# Fitting a minibinder to dihydroneopterin aldolase

A lone histidine stands among the alanines, valines and leucines of a largely helical patch on dihydroneopterin aldolase from Nitrososphaerota. That patch is the target site for a 75-residue minibinder.

Target sequence: MRGGVERVVKRLFPRGFSDRERAVFEAGVALGVAAHAAAGLPVAGGLAAKAVEKALERCLGLQPYRRSVKVRIRPRRGRKRHEYDYDTLTPEIMDVKVVVSYGGFEVTARMRYLKEIRYPLMYVEKITGDVS

Starting binder: MSVFEFLKKYFSEEDAIIILIMLKIFVYSMGIDFDEDNPEGVLELIEKMKNNPFFRPFYDKYLELKKKFEEQKKQ

Predicted structure:
């Protein structure tokens, strides 16, 4: 997304909304999209989890501001499957790391399932970049 | 027949999952009803990406994968 579209989008944000704040917002959007796109994907039986990881990284990385996307899927342990049995991807077995770049700022955001709170928490891990 | 099984008729399994992910992102973002167990209308959904500046990169990726499959079929 470039040029005239970005100019239109930027005018919708409040005056004084910083590039740093925008980078954080876009990182949150990226995690939300990642969780939704991943939900229900077939991730065992006929497909290797690594193939699904790479497909998610590639597709999500095609959208604006996303410098990199890394997805790790924990394989299910010790389970026998019948033919035609497909496991489906859920947030409980995912670890997602997104780096968003906007206006000279980089934001690293994560989605991780935290056993102590039983929740796939989305959070900002790191912000770097120029202070303007 | 699911959308995924439909796509596997025309693409490798790896490429079919790429297209499925692109479809899921698109319909989520656009608020379009999408039945993963009904492939009817899937090609029309893909065509809607073409003129959307947010999703044109998905459409271009689809064309790349379609061309790859068609070239393999000529052999």
């Amino acid at each position: 997304m470039r040029g005239g579209v970005e100019r239109v989008v930027k005018r919708l944000f409040p005056r004084g909304f910083s590039d740093r704040e925008r980078a954080v917002f876009e990182a949150g959007v990226a995690l939300g999209v990642a969780a939704h796109a991943a939900a229900g994907l077939p991730v065992a039986g006929g497909l290797a989890a690594k193939a699904v990881e790479k497909a998610l990284e590639r597709c999500l990385g095609l959208q604006p501001y996303r410098r990199s996307v890394k997805v790790r899927i924990r394989p299910r342990r010790g389970r026998k499957r019948h033919e035609y049995d497909y496991d489906t991807l859920t947030p409980e077995i995912m670890d997602v790391k997104v780096v968003v770049s906007y206006g000279g700022f980089e934001v690293t955001a994560r989605m991780r399932y935290l056993k102590e709170i039983r929740y796939p928490l989305m959070y900002v891990e790191k912000i770097t970049g120029d202070v303007s | 027949m699911s959308v995924f099984e439909f796509l596997k008729k025309y693409f490798s399994e790896e490429d079919a999952i790429i297209i499925l992910i692109m479809l899921k992102i698109f319909v989520y973002s656009m608020g379009i009803d999408f039945d993963e167990d009904n492939p009817e209308g899937v090609l029309e959904l893909i065509e809607k990406m073409k003129n959307n500046p947010f999703f044109r990169p998905f459409y271009d990726k689809y064309l790349e994968l379609k061309k790859k499959f068609e070239e393999q079929k000529k052999q």

Every structure here is predicted, and every verdict on binding is computed from the modelled interface rather than measured.

The binder lays its second helix across the site, while a loop reaches the target's N-terminus and the fourth helix sits by the target's Leu62. Each step modifies the incumbent, the best design so far, and is judged against it. Substitutions carry forward only when they produce a new incumbent.

## Step 1: Ile25 to Gln

The binder's Ile25, on helix 2, nestles against the target's Val33, Ala37 and Leu60. With glutamine in its place, the design is far less likely to bind, by the model.

The prediction no longer settles on a reliable arrangement of the two chains. The probable cause is a polar amide pushed into a hydrophobic spot that offers it few hydrogen-bonding partners.

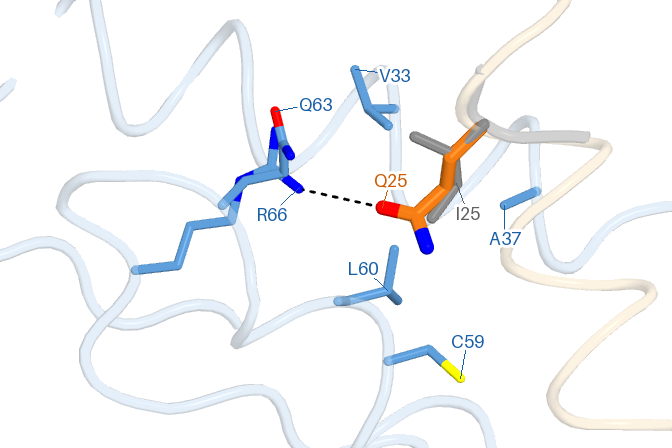
Binder Ile25 to Gln, with the old side chain in gray, the new one in orange and target residues, including Val33, Ala37 and Leu60, in blue. Throughout, dashed lines are the polar contacts of just the one model drawn; the discussion ignores those that don't recur across predictions.

## Step 2: Tyr28 to Lys

One turn along, the binder's Tyr28 rests on the target's Val33 and His36. Changing it to lysine is expected to hurt badly.

Lysine still reaches His36 but loses Val33. A thin, charged chain is presumably a poor substitute for a broad ring on this surface.

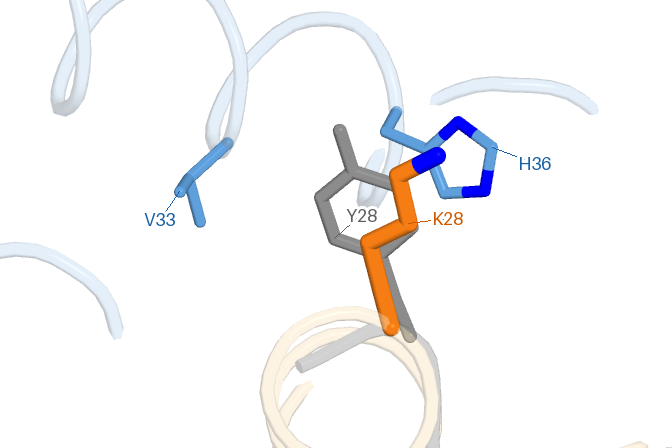
Binder Tyr28 to Lys, beside target Val33 and His36.

## Step 3: Ile25 to Phe and Tyr28 to Ser

Between them, these binder residues cover the target's Val33, His36, Ala37 and Leu60. The model finds the double substitution much less likely to bind.

No trustworthy complex emerges. Phenylalanine may crowd its spot while serine leaves a gap, but their effects cannot be separated.

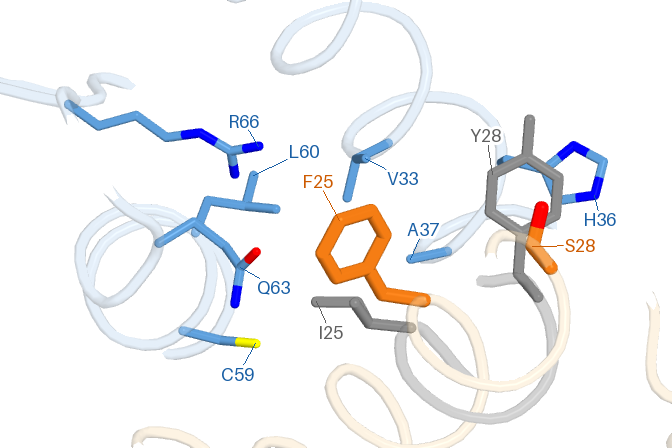
Binder Ile25 to Phe and Tyr28 to Ser, with target residues including Val33, His36, Ala37 and Leu60.

## Step 4: Tyr28 to Phe and Phe58 to Ser

The binder's Tyr28 meets the target's Val33 and His36, and its Phe58, on helix 4, leans against the target's Leu62 and Gln63. This pair of substitutions is expected to hurt severely.

Phe28 preserves the tyrosine's contacts, whereas Ser58 only grazes Leu62. Suspicion falls on the ring lost from position 58, although the missing tyrosine hydroxyl could also matter.

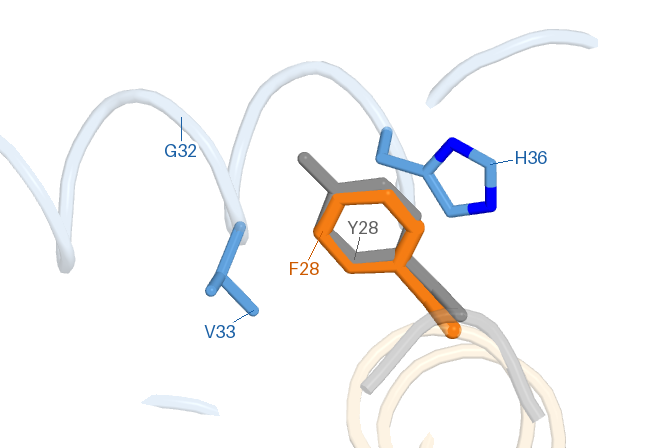
Binder Tyr28 to Phe, near target Gly32, Val33 and His36.

## Step 5: Ser29 to Gln and Pro53 to Glu

The binder's Ser29 has no lasting contact with the target, and its loop residue Pro53 touches the target's Val5. With both substituted, the design is more likely to bind, by the model, and becomes the incumbent.

Gln29 reaches the target's Val33 and hydrogen-bonds to its Gln63. Glu53 keeps Val5 and engages the target's Arg2 through a salt bridge and a hydrogen bond to its backbone. Elsewhere, binder Ile17 picks up target Ala55. Longer polar side chains seem to find partners that were out of reach, though neither substitution can claim the gain alone.

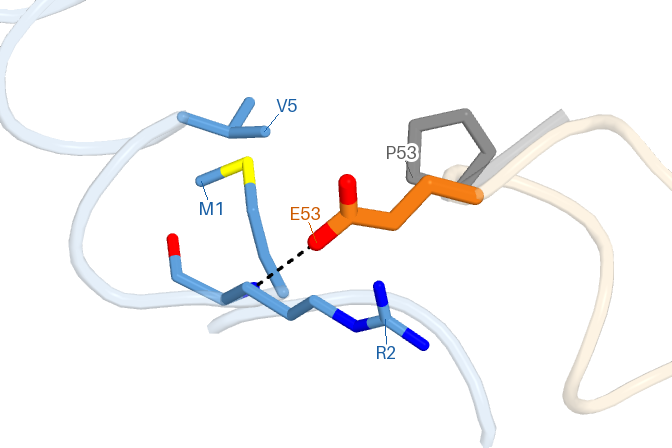
Binder Pro53 to Glu, alongside target Met1, Arg2 and Val5.

## Step 6: Tyr28 to Leu and Pro57 to Val

In this incumbent, the binder's Tyr28 contacts the target's Val33 and His36 and also hydrogen-bonds to the histidine. Binder Pro57 just brushes target Leu62. The two substitutions leave the design far less likely to bind in the model.

Leu28 retains both neighbours without the hydrogen bond, and Val57 sits more fully on Leu62. Losing tyrosine's ring and hydroxyl may be responsible, or replacing proline may disturb helix 4.

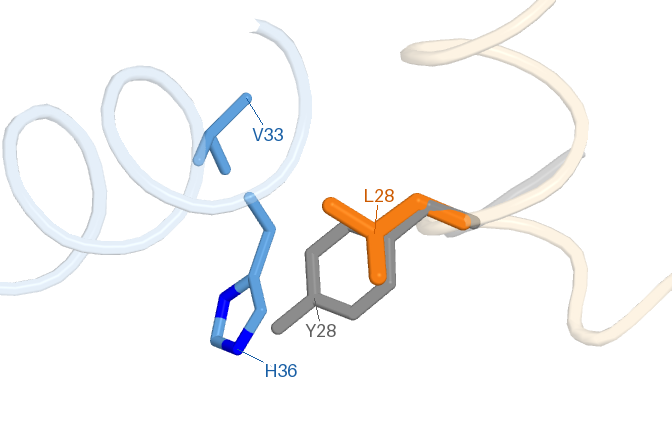
Binder Tyr28 to Leu, against target Val33 and His36.

## Step 7: Ile18 to Thr and Ile21 to Val

Both binder isoleucines touch the target's Ala55 and Cys59, and Ile21 also reaches its Leu41 and Leu56. Shrinking them is expected neither to help nor to hurt, so the incumbent stays.

Val21 holds the same partners, while Thr18 only skims the target's Ala55, Arg58 and Cys59. Binder Ile17 gains target Ala51, and binder Phe58 gains Cys59, so small adjustments nearby may make up for the lost bulk.

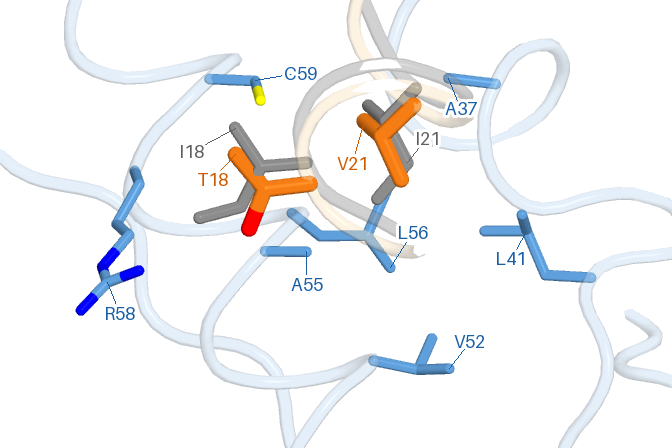
Binder Ile21 to Val and Ile18 to Thr, with target residues including Leu41, Ala55, Leu56 and Cys59.

## Step 8: Phe58 to Leu

This time the binder's Phe58, lying against the target's Leu62 and Gln63, changes alone. By the model, the result is much less likely to bind.

Leucine contacts the target's Cys59 and Leu62 but misses Gln63, and binder Ile17 slips off target Ala55. Hydrophobic character alone appears insufficient, which suggests that the ring's shape and reach matter.

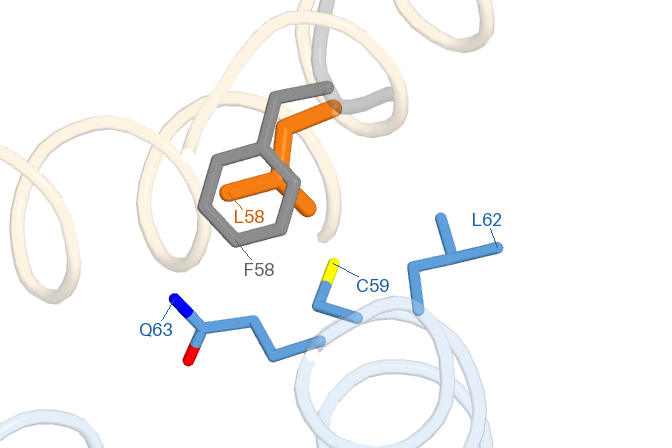
Binder Phe58 to Leu, among target Cys59, Leu62 and Gln63.

## Step 9: Ile17 to Val and Ile21 to Val

The binder's Ile17 lies on the target's Val52 and Ala55, and its Ile21 on the target's Leu41, Ala55, Leu56 and Cys59. With valine at both, the design is about as likely to bind as before, by the model, and is not kept.

Val17 keeps its partners, while Val21 gives up Leu41. Binder Phe4 loses target Pro42, and Cys59 exchanges binder Ile18 for Phe58. This region apparently tolerates some rearrangement.

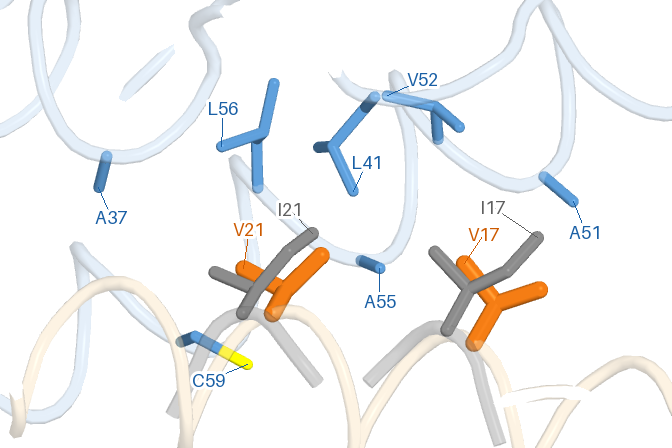
Binder Ile21 to Val and Ile17 to Val, with target residues including Leu41, Val52, Ala55 and Leu56.

## Step 10: Gln29 to Pro and Glu53 to Pro

The binder's Gln29 engages the target's Val33 and Gln63, while its Glu53 engages the target's Arg2 and Val5. Proline at both positions is expected to hurt greatly.

Pro29 makes no consistent contact, and Pro53 retains only Val5. Binder Lys24 gains hydrogen bonds with target His36, but binder Ile17 and Lys61 lose target Ala55 and Leu62, respectively. Besides erasing the polar links from step 5, the change puts a proline within helix 2, which probably strains it.

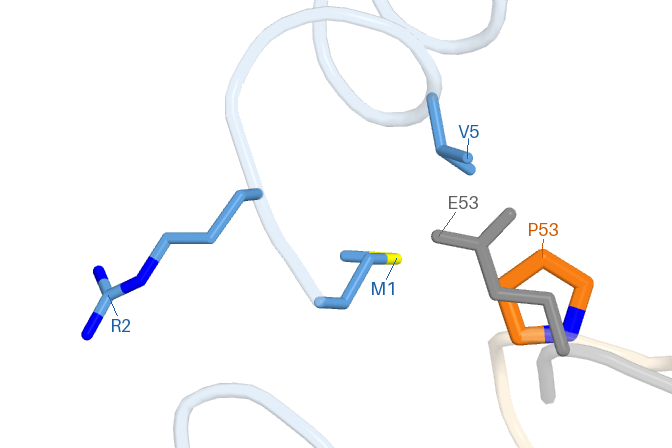
Binder Glu53 to Pro, next to target Met1, Arg2 and Val5.

## Step 11: Ile18 to Thr

The binder's Ile18, in contact with the target's Ala55 and Cys59, is now substituted by itself. The predicted likelihood of binding hardly moves, and the incumbent remains.

Threonine keeps Cys59 and lets go of Ala55. Together with step 7, this suggests that position 18 does not need a large hydrophobic side chain.

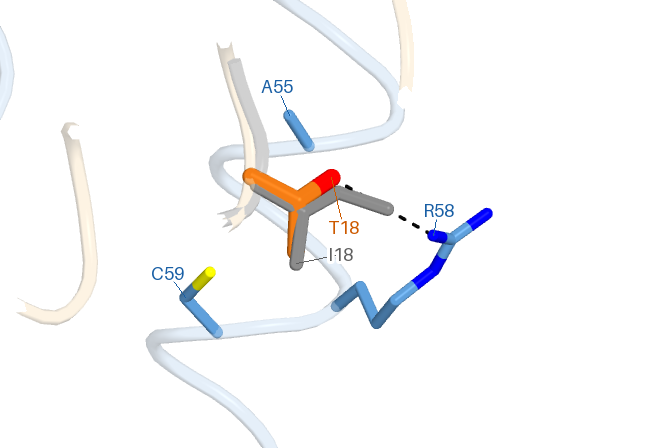
Binder Ile18 to Thr, facing target Ala55, Arg58 and Cys59.

## Step 12: Phe58 to Thr

Threonine replaces the binder ring that covers the target's Leu62 and Gln63. The model rates this design less likely to bind.

Thr58 has only glancing contact with either. Binder Phe54 and Phe55 pick up interactions with Gln63, but binder Gln29 loses its hydrogen bond there, and binder Met22 leaves target Cys59. The missing ring is again the likely cause. The contacts do not clearly explain why threonine costs less than leucine.

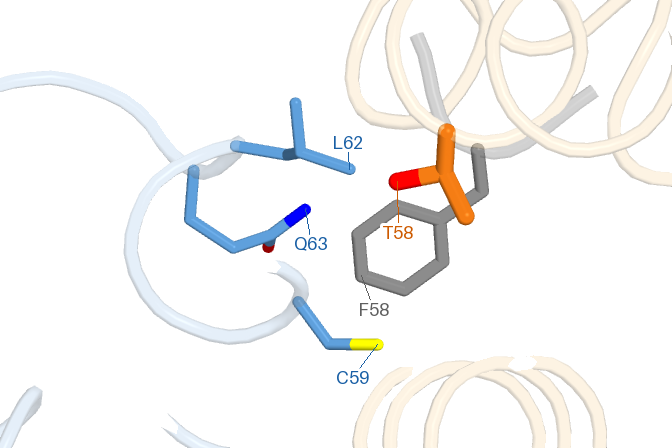
Binder Phe58 to Thr, with target Cys59, Leu62 and Gln63.

## Step 13: Ile17 to Trp and Tyr28 to Lys

The binder's Ile17 touches the target's Val52 and Ala55, and its Tyr28 the target's Val33 and His36. Together, the substitutions are expected to hurt a great deal.

Trp17 spreads over the target's Leu41, Pro42 and Val52, while binder Phe4 loses Pro42. Lys28 touches only His36, with no hydrogen bond. Lysine alone is very damaging in step 2, so it may account for this result, leaving tryptophan's effect unknown.

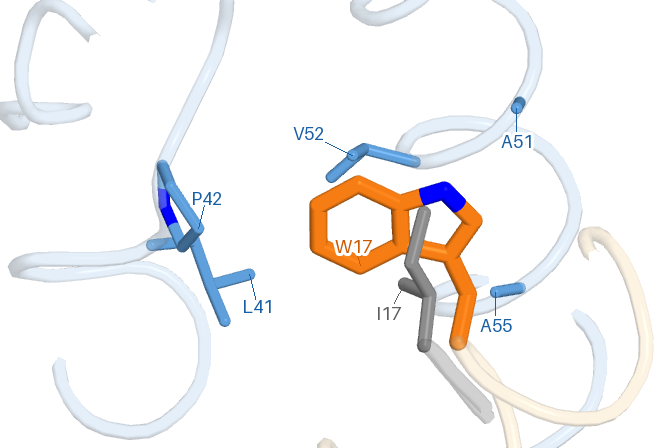
Binder Ile17 to Trp, with target residues including Leu41, Pro42, Val52 and Ala55.

## Step 14: Lys24 to His and Phe55 to Tyr

The binder's Lys24 runs along the target's Ala37 and Leu41 and hydrogen-bonds to the backbone of its Ala39. Binder Phe55 lightly brushes target Gln63. After both substitutions, binding is less likely, by the model.

His24 keeps the lysine's contacts and adds a hydrogen bond to the backbone of Ala37, while Tyr55 stays marginal. The contacts do not account for the decline, a reminder that an extra hydrogen bond guarantees nothing.

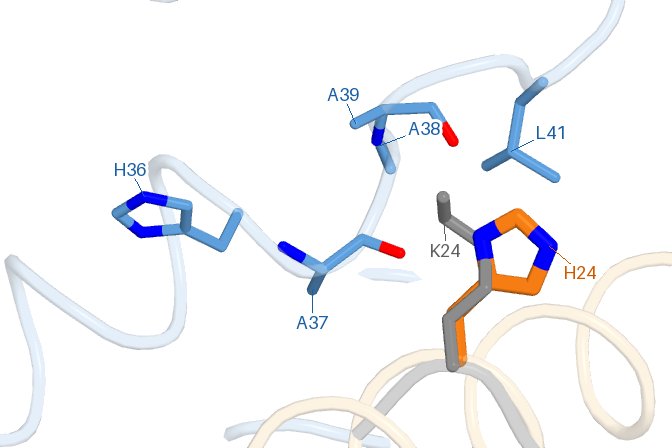
Binder Lys24 to His, with target residues including Ala37, Ala39 and Leu41.

## Step 15: Lys61 to Leu

On helix 4, the binder's Lys61 touches the target's Leu62 and lies near the target's Arg58, another positive residue. Leucine here is expected to help, and this design takes over as the incumbent.

Leu61 rests against both Arg58 and Leu62, and binder Glu64 forms a salt bridge with the arginine. Target Cys59 gains binder Phe58 while losing Ile18 and Met22. The benefit plausibly comes from removing charge repulsion and giving the arginine's hydrocarbon stem a nonpolar neighbour.

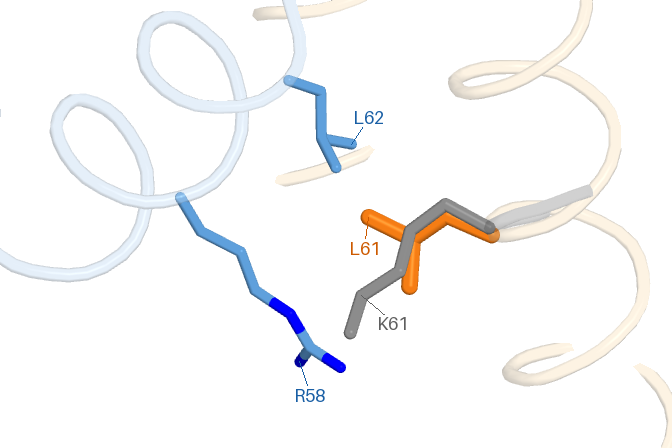
Binder Lys61 to Leu, beside target Arg58 and Leu62.

## Step 16: Ile17 to Val and Ile21 to Val

The valine pair returns on the new incumbent, where binder Ile17 touches target Val52 and binder Ile21 touches target Leu41, Ala55, Leu56 and Cys59. The model sees essentially no change in the likelihood of binding, so the isoleucines stay.

Val21 preserves its contacts, and Val17 adds the target's Ala51 and Ala55. Either branched hydrophobic residue seems adequate at these positions.

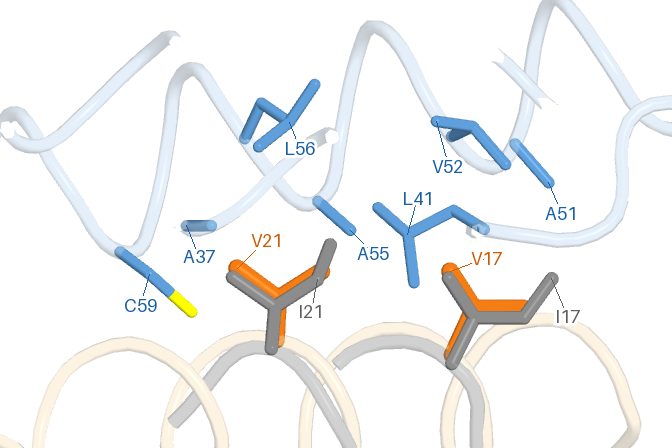
Binder Ile21 to Val and Ile17 to Val, with target residues including Ala51, Val52, Ala55 and Cys59.

## Step 17: Tyr28 to Arg and Leu61 to Met

The binder's Tyr28 now rests on the target's His36, and its Leu61 on the target's Arg58 and Leu62. This combination is expected to hurt.

Arg28 touches and hydrogen-bonds to His36, and Met61 keeps the leucine's partners. Binder Ile18 and Met22 regain target Cys59, but binder Gln29 loses target Val33, and the salt bridge from binder Glu64 disappears. The lost ring or the lost charge pair could be responsible, and neither substitution is tested alone.

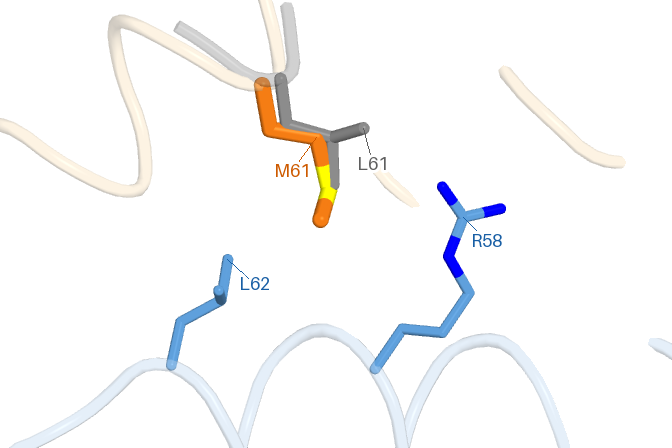
Binder Leu61 to Met, near target Arg58 and Leu62.

## What this target wants

The best design is the incumbent from step 15, carrying Ser29 to Gln, Pro53 to Glu and Lys61 to Leu. By the model, it is far more likely to bind than the starting design, and its interface is predicted with confidence.

Final binder: MSVFEFLKKYFSEEDAIIILIMLKIFVYQMGIDFDEDNPEGVLELIEKMKNNEFFRPFYDLYLELKKKFEEQKKQ

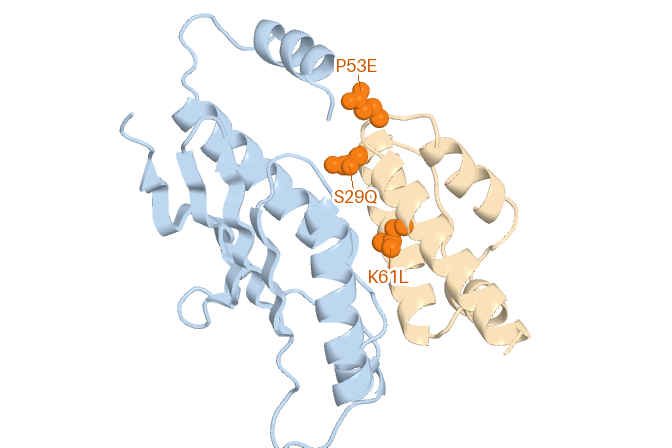
The whole final complex, with the target in pale blue, the binder in pale orange and side chains that differ from the start as orange spheres.

The predictions favor a hydrophobic face on binder helix 2, with isoleucine at position 25 against the target's Val33, Ala37 and Leu60. They also favor two rings: binder Tyr28 on target His36, and binder Phe58 across target Leu62 and Gln63. Earlier along helix 2 there is more freedom, since positions 17 and 21 accept valine and position 18 accepts threonine.

Around that core, the model prefers side chains that complement the target's polar groups. Binder Gln29 and Glu53, favored as a pair, reach target Gln63 and Arg2. Binder Leu61 and Glu64 offer target Arg58 a nonpolar surface and an opposite charge. Binder Lys24, which bonds to the target's backbone, looks worth keeping, though it is never changed alone.

The predictions argue against glutamine at binder position 25, against giving up the ring at 28 or 58, and against a positive charge at 61. With less certainty, they also discourage proline at position 29, within the main contact helix.